Scientist: The target is the molybdopterin synthase sulfur carrier subunit from Planctomycetia.

Target sequence: MTGSGTVTVLFFAAARDAAGTAQLQLPVPEKVTLAQIQQQVLRHAGGLQPLQSLLLWAVNNQYALPATTVQPGDTVACFPPVSGG

Starting minibinder: SPAERLYAPFLAELEEAVKQGDKKRGYAVADILDDLYPYFKENGLPKSKTLDRMNEEMERLVKQLQ

Here is the predicted structure of the unmutated complex.
């Protein structure tokens, strides 16, 4: 029996503007990695592609690395780059 | 709390931008904090005194950018 459901992805500030939406619901069959979520987000919200390696990501309000496990019911947050130049 | 831990590094980045006079970076970070605060107040930690104090500091720092 799989623990399927959805992951909620939230976009903030310039990432929201680039994504064209404040959030996405992504269906996931069970545990996936944040890297897999990132790929799905870029497919659904292509306006983020110019920023993709610069975006900042959190899982359940904690900054996270691509290898971090994400499961149904989790919230992923996506932020724009903040490094100045 | 998790909300405070997410907010705090952006606040530190804003403080650094103010020290350097980097208005572009400062306003970019402030835009993120302006989105996060009401989100947490409505969907997370509406009673967090620490988060409220951090937001007050954000507003103070933004005035210094001007």
């Amino acid at each position: 029996m799989t623990g399927s459901g959805t992951v909620t992805v939230l976009f903030f500030a310039a990432a929201r503007d680039a994504a064209g939406t404040a959030q996405l619901q992504l269906p996931v069959p069970e545990k996936v990695t944040l890297a897999q979520i990132q790929q799905q987000v870029l497919r659904h919200a292509g306006g983020l592609q110019p920023l993709q390696s610069l975006l900042l990501w959190a899982v359940n309000n904690q900054y996270a690395l691509p290898a971090t496990t994400v499961q149904p019911g989790d919230t992923v947050a996506c932020f724009p780059p903040v490094s100045g130049g | 709390s998790p909300a405070e831990r997410l907010y705090a590094p952006f606040l530190a980045e804003l403080e650094e931008a103010v020290k350097q006079g980097d208005k572009k970076r400062g306003y970019a970070v402030a835009d993120i904090l302006d989105d996060l605060y009401p989100y947490f107040k409505e969907n997370g930690l509406p009673k967090s005194k620490t988060l409220d104090r951090m937001n007050e500091e954000m507003e103070r720092l933004v005035k210094q950018l001007q």

Colleague: Every structure here is modelled, and every effect on binding comes from computation rather than experiment.

Scientist: What does P9M, in the binder's first helix, do?

Colleague: It outperforms the start in silico and becomes the reference. Pro9 rests against the target's Tyr63, whereas Met9 finds no steady partner. Binder Ala3 gains contact with target Asn61, and binder Leu6 loses a backbone hydrogen bond to Tyr63. Removing a proline may let the helix settle differently.

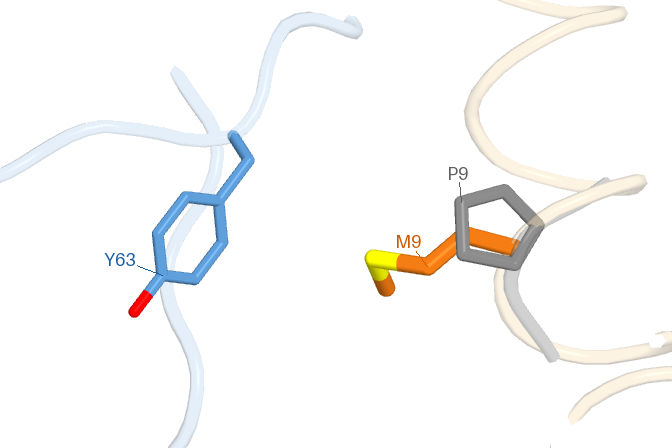
P9M beside target Tyr63, with the old side chain gray, the new one orange and target residues blue. These views use one predicted model apiece and draw its polar contacts as dashes; only those that persist from model to model count as bonds in the text.

Scientist: And P2N, at the beginning of that helix?

Colleague: It comes out ahead in the prediction and is carried forward. Both side chains lie against the target's Asn61 and Gln62, so the contacts don't explain the gain. A small polar residue plausibly suits those two amides.

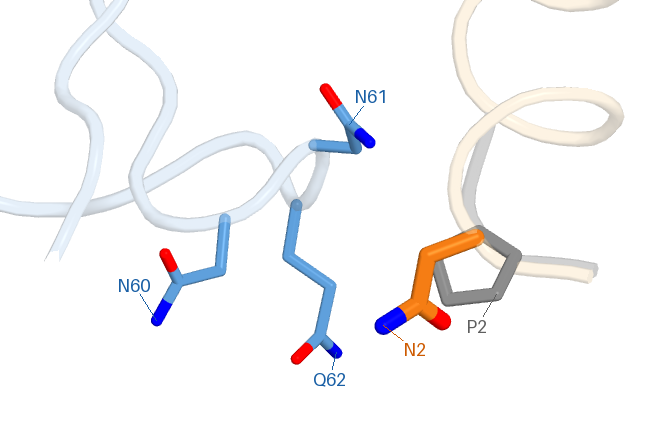
P2N with target Asn60, Asn61 and Gln62.

Scientist: What about E13P in the first helix, with P46R in a loop?

Colleague: This candidate outperforms the reference in silico and replaces it. Pro13 meets the target's Val82, where Glu13 has no steady contact. Binder Phe10 also reaches Val82, and binder Leu6 reaches target Ala58. Position 46 has no stable contact either way. Extra nonpolar packing may help, but neither mutation can be credited alone.

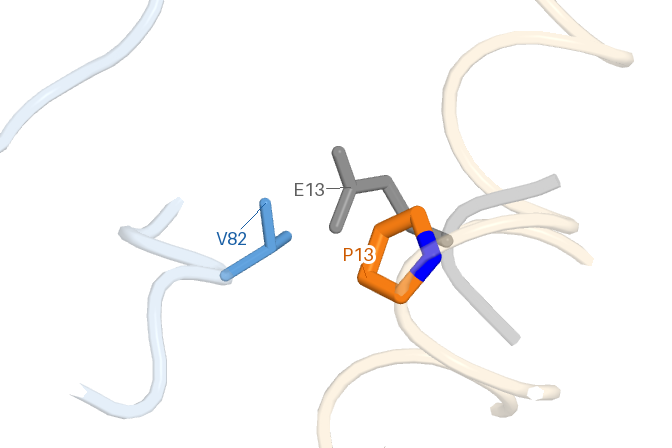
E13P with target Val82.

Scientist: How does N2S compare?

Colleague: It comes out level in the prediction, so Asn2 stays. In the current reference, Asn2 hydrogen-bonds to the target's Gln62. Serine lacks that bond but still touches target Asn61 and Gln62, suggesting the bond is dispensable.

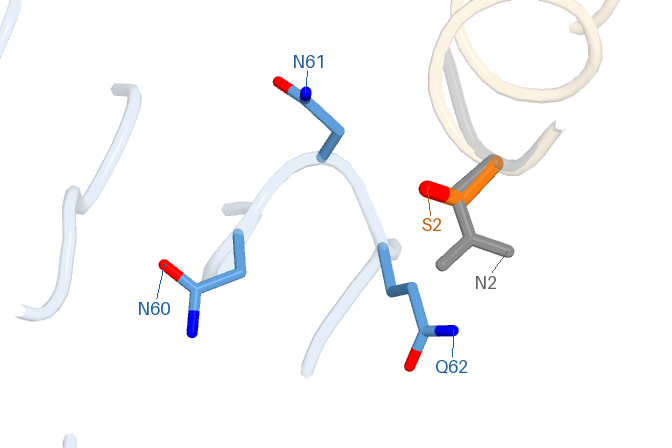
N2S with target Asn60, Asn61 and Gln62.

Scientist: Suppose N2P is combined with M9Q?

Colleague: The pair underperforms in silico and is dropped. Pro2 loses the hydrogen bond and only grazes the target's Asn60 to Gln62. Gln9 lies against target Tyr63, as Met9 now does, and binder Leu6 trades target Ala58 for Tyr63. The result fits the earlier preference for asparagine over proline, though Gln9 may contribute.

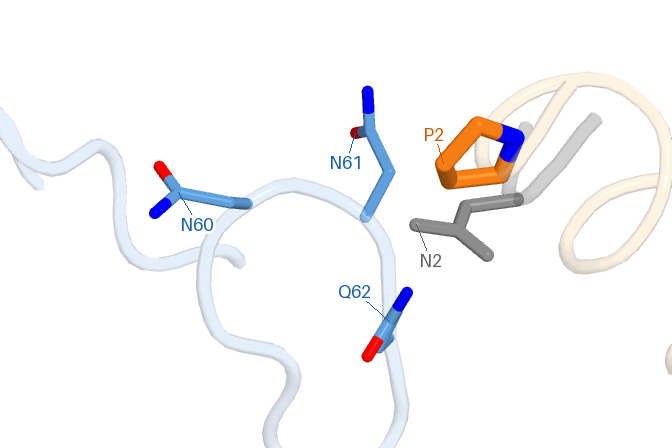
N2P with target Asn60, Asn61 and Gln62.

Scientist: And N2L?

Colleague: It falls far behind in the prediction. Asn2 fits against the target's Asn61 and Gln62, but with leucine the binder cannot be placed reliably. I infer that this polar loop is a poor home for a bulky hydrophobic group.

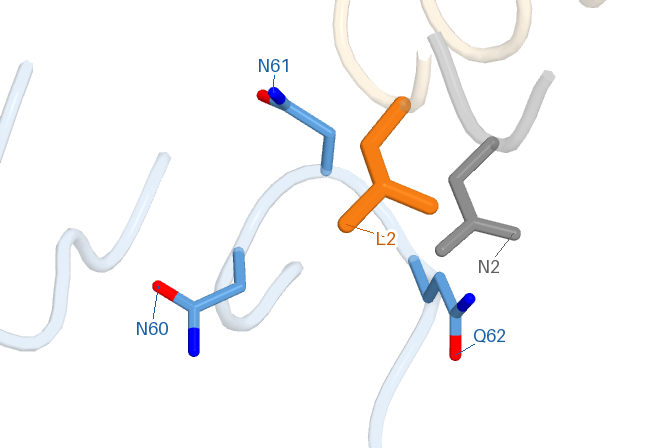
N2L with target Asn60, Asn61 and Gln62.

Scientist: What happens with D31M, in the second helix?

Colleague: The candidate underperforms in silico, so Asp31 remains. Either residue merely brushes the target's Ala13, leaving the loss unexplained by contacts.

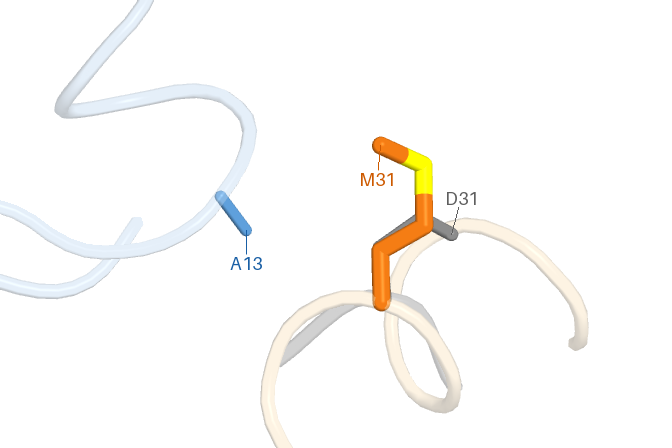
D31M with target Ala13.

Scientist: How about F10R, in the first helix?

Colleague: It underperforms by a wide margin in silico. Binder Phe10 nestles against the target's Leu56, Phe79 and Val82, and arginine leaves no dependable model of the complex. Burying a charge among those nonpolar side chains is probably costly.

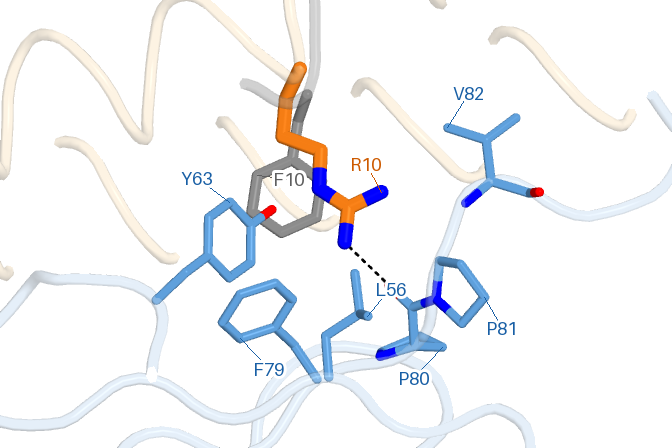
F10R with target Leu56, Tyr63, Phe79 and Pro80 through Val82.

Scientist: What if A3E in the first helix accompanies R25Y in the second?

Colleague: Together they come out far behind in the prediction, with the binder's placement uncertain. In the reference, Ala3 touches target Asn61, while Arg25 hydrogen-bonds to the backbone of target Val82 and lies along Ser83 and Gly84. Glutamate may crowd the first site, or tyrosine may follow the target's tail less well than flexible arginine.

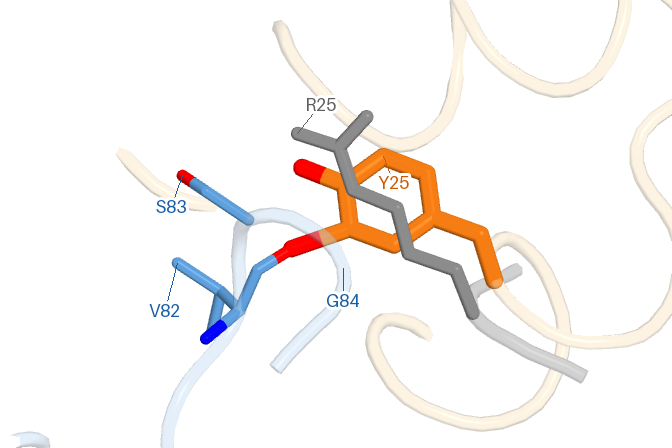
R25Y with target Val82, Ser83 and Gly84.

Scientist: And P13I with M54Q, in the third helix?

Colleague: This candidate comes out ahead in the prediction and becomes the reference. Ile13 keeps proline's contact with the target's Val82, which binder Arg25 now packs against and binder Phe10 leaves. Neither Met54 nor Gln54 has a steady target partner. Isoleucine should suit both a helix and a neighboring valine, but its share of the gain is unknown.

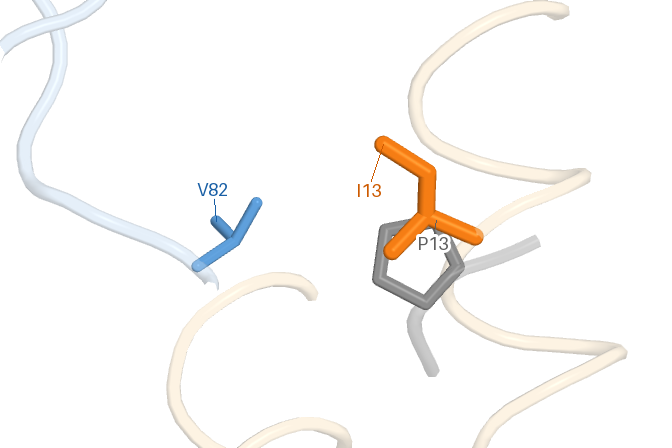
P13I with target Val82.

Scientist: What do N2D and F40L do together?

Colleague: They underperform in silico and are set aside. Asp2 retains asparagine's contacts with the target's Asn61 and Gln62. In the second helix, Phe40 sits against Asn61, which the smaller leucine hardly reaches. Either the thinner packing or the new charge could be responsible.

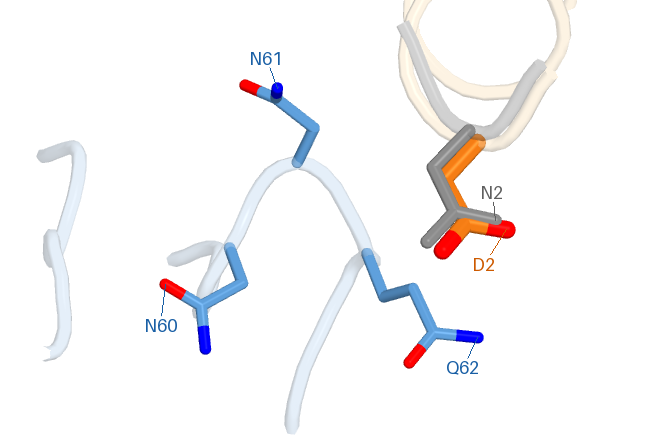
N2D with target Asn60, Asn61 and Gln62.

Scientist: How does M9Y with F10I fare?

Colleague: It lands far behind the reference in the prediction. Tyr9 keeps methionine's contact with target Tyr63. Ile10, however, gives up phenylalanine's packing against target Leu56 and Phe79, only skimming Tyr63 and Phe79. Binder Arg25 also loses target Val82. The missing ring at position 10 is a likely cause, though the mutations aren't separated.

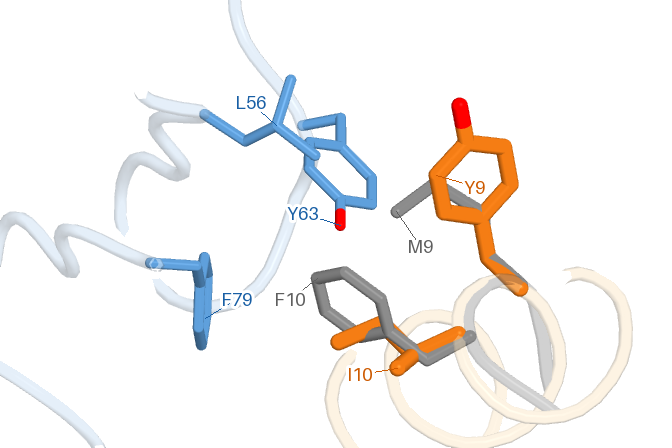
F10I and M9Y with target Leu56, Tyr63 and Phe79.

Scientist: What about A3L with R25L?

Colleague: In silico, the pair underperforms heavily and yields no trustworthy binding arrangement. The reference has Ala3 against target Asn61, and Arg25 against target Val82 and Ser83. As with A3E and R25Y, position 3 grows while the arginine disappears, so either could be the problem.

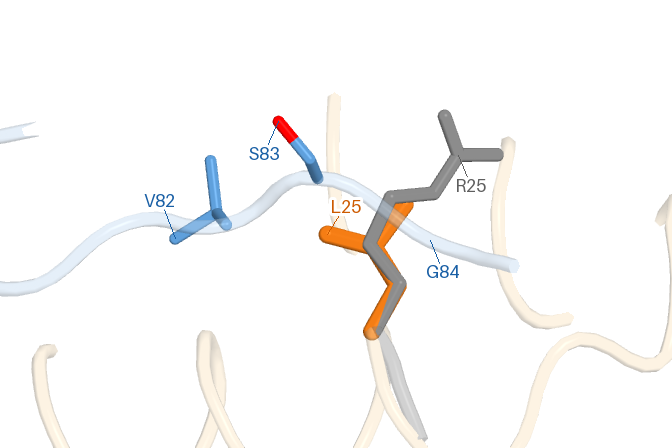
R25L, laid onto the reference's pose, with target Val82, Ser83 and Gly84.

Scientist: And L6S, in the first helix?

Colleague: That mutation alone puts the candidate far behind in the prediction. Leu6 spans the target's Ala58, Asn61 and Phe79, and with serine the model cannot settle on a placement. A short polar side chain presumably leaves that largely nonpolar space unfilled.

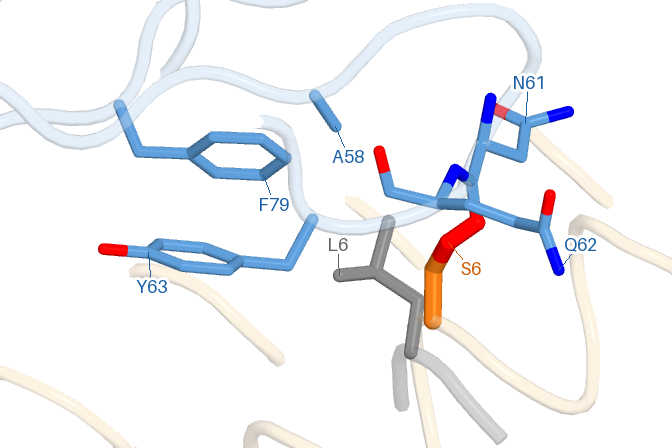
L6S with target Ala58, Asn61, Gln62, Tyr63 and Phe79.

Scientist: What comes of N2F with the loop mutation D22N?

Colleague: The candidate greatly underperforms in silico. Phe2 still touches the target's Asn61 and Gln62, but Asn22 loses aspartate's faint contact with target Gly84. Binder Leu6 also parts from Asn61, and binder Arg25 from target Ser83. This echoes the trouble with leucine at position 2, although D22N may add to it.

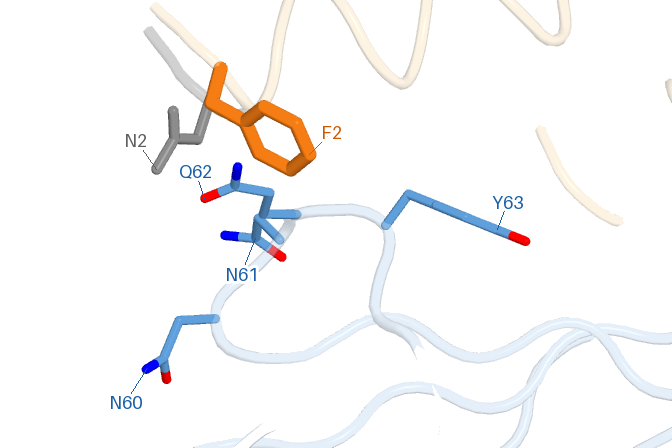
N2F with target Asn60, Asn61, Gln62 and Tyr63.

Scientist: And A3I with D35N, in the second helix?

Colleague: They come out well behind in the prediction, by a large margin and without a reliable model of the complex. Binder Ala3 touches target Asn61. Binder Asp35 rests on target Phe12, hydrogen-bonds to the backbone of target Ala13 and forms a salt bridge with target Arg16. Neutral asparagine cannot supply that charge pairing, but bulk at position 3 could also be to blame.

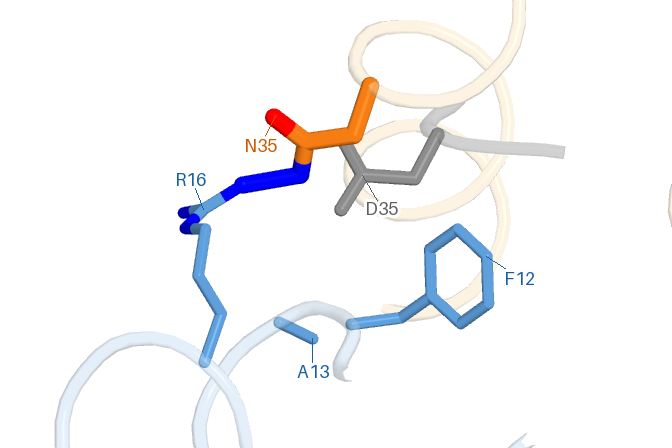
D35N with target Phe12, Ala13 and Arg16.

Scientist: Which design is best overall?

Colleague: The reference established by P13I and M54Q. It far outperforms the start in silico, with a confidently predicted interface, and carries P2N, P9M, E13I, P46R and M54Q.

Final sequence: SNAERLYAMFLAILEEAVKQGDKKRGYAVADILDDLYPYFKENGLRKSKTLDRQNEEMERLVKQLQ

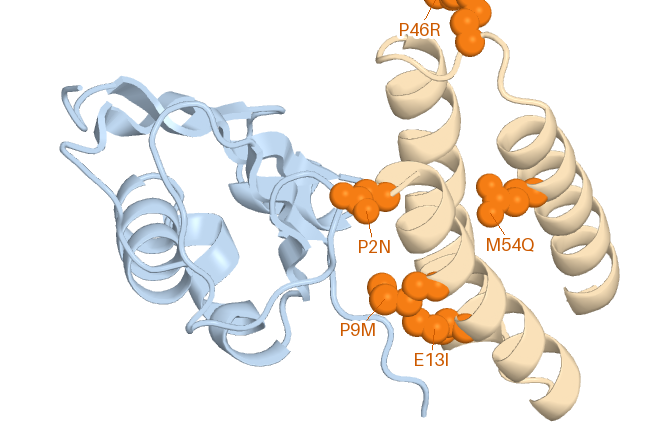
The whole final complex, with the target pale blue, the binder pale orange and side chains that differ from the start as orange spheres.

Scientist: So what does this target want from a binder?

Colleague: The predictions favor hydrophobic cover from two helices. On the first, binder Leu6 and Phe10 converge on target Phe79, with Met9 against target Tyr63 and Ile13 against target Val82. On the second, binder Val29, Ile32, Leu36 and Tyr39 cover target Val82, Pro80, Phe79, Phe12 and Leu10, though those four binder positions are never varied.

At the edges, the predictions favor a small, neutral polar residue at binder position 2, either asparagine or serine. They also support keeping binder Ala3 and Phe40 by target Asn61, Arg25 along the target's tail, and Asp35 opposite target Arg16, though that evidence comes only from paired mutations.

They argue against a bulky hydrophobic residue at binder position 2, a small polar one at 6, a positive charge at 10 and methionine in place of Asp31.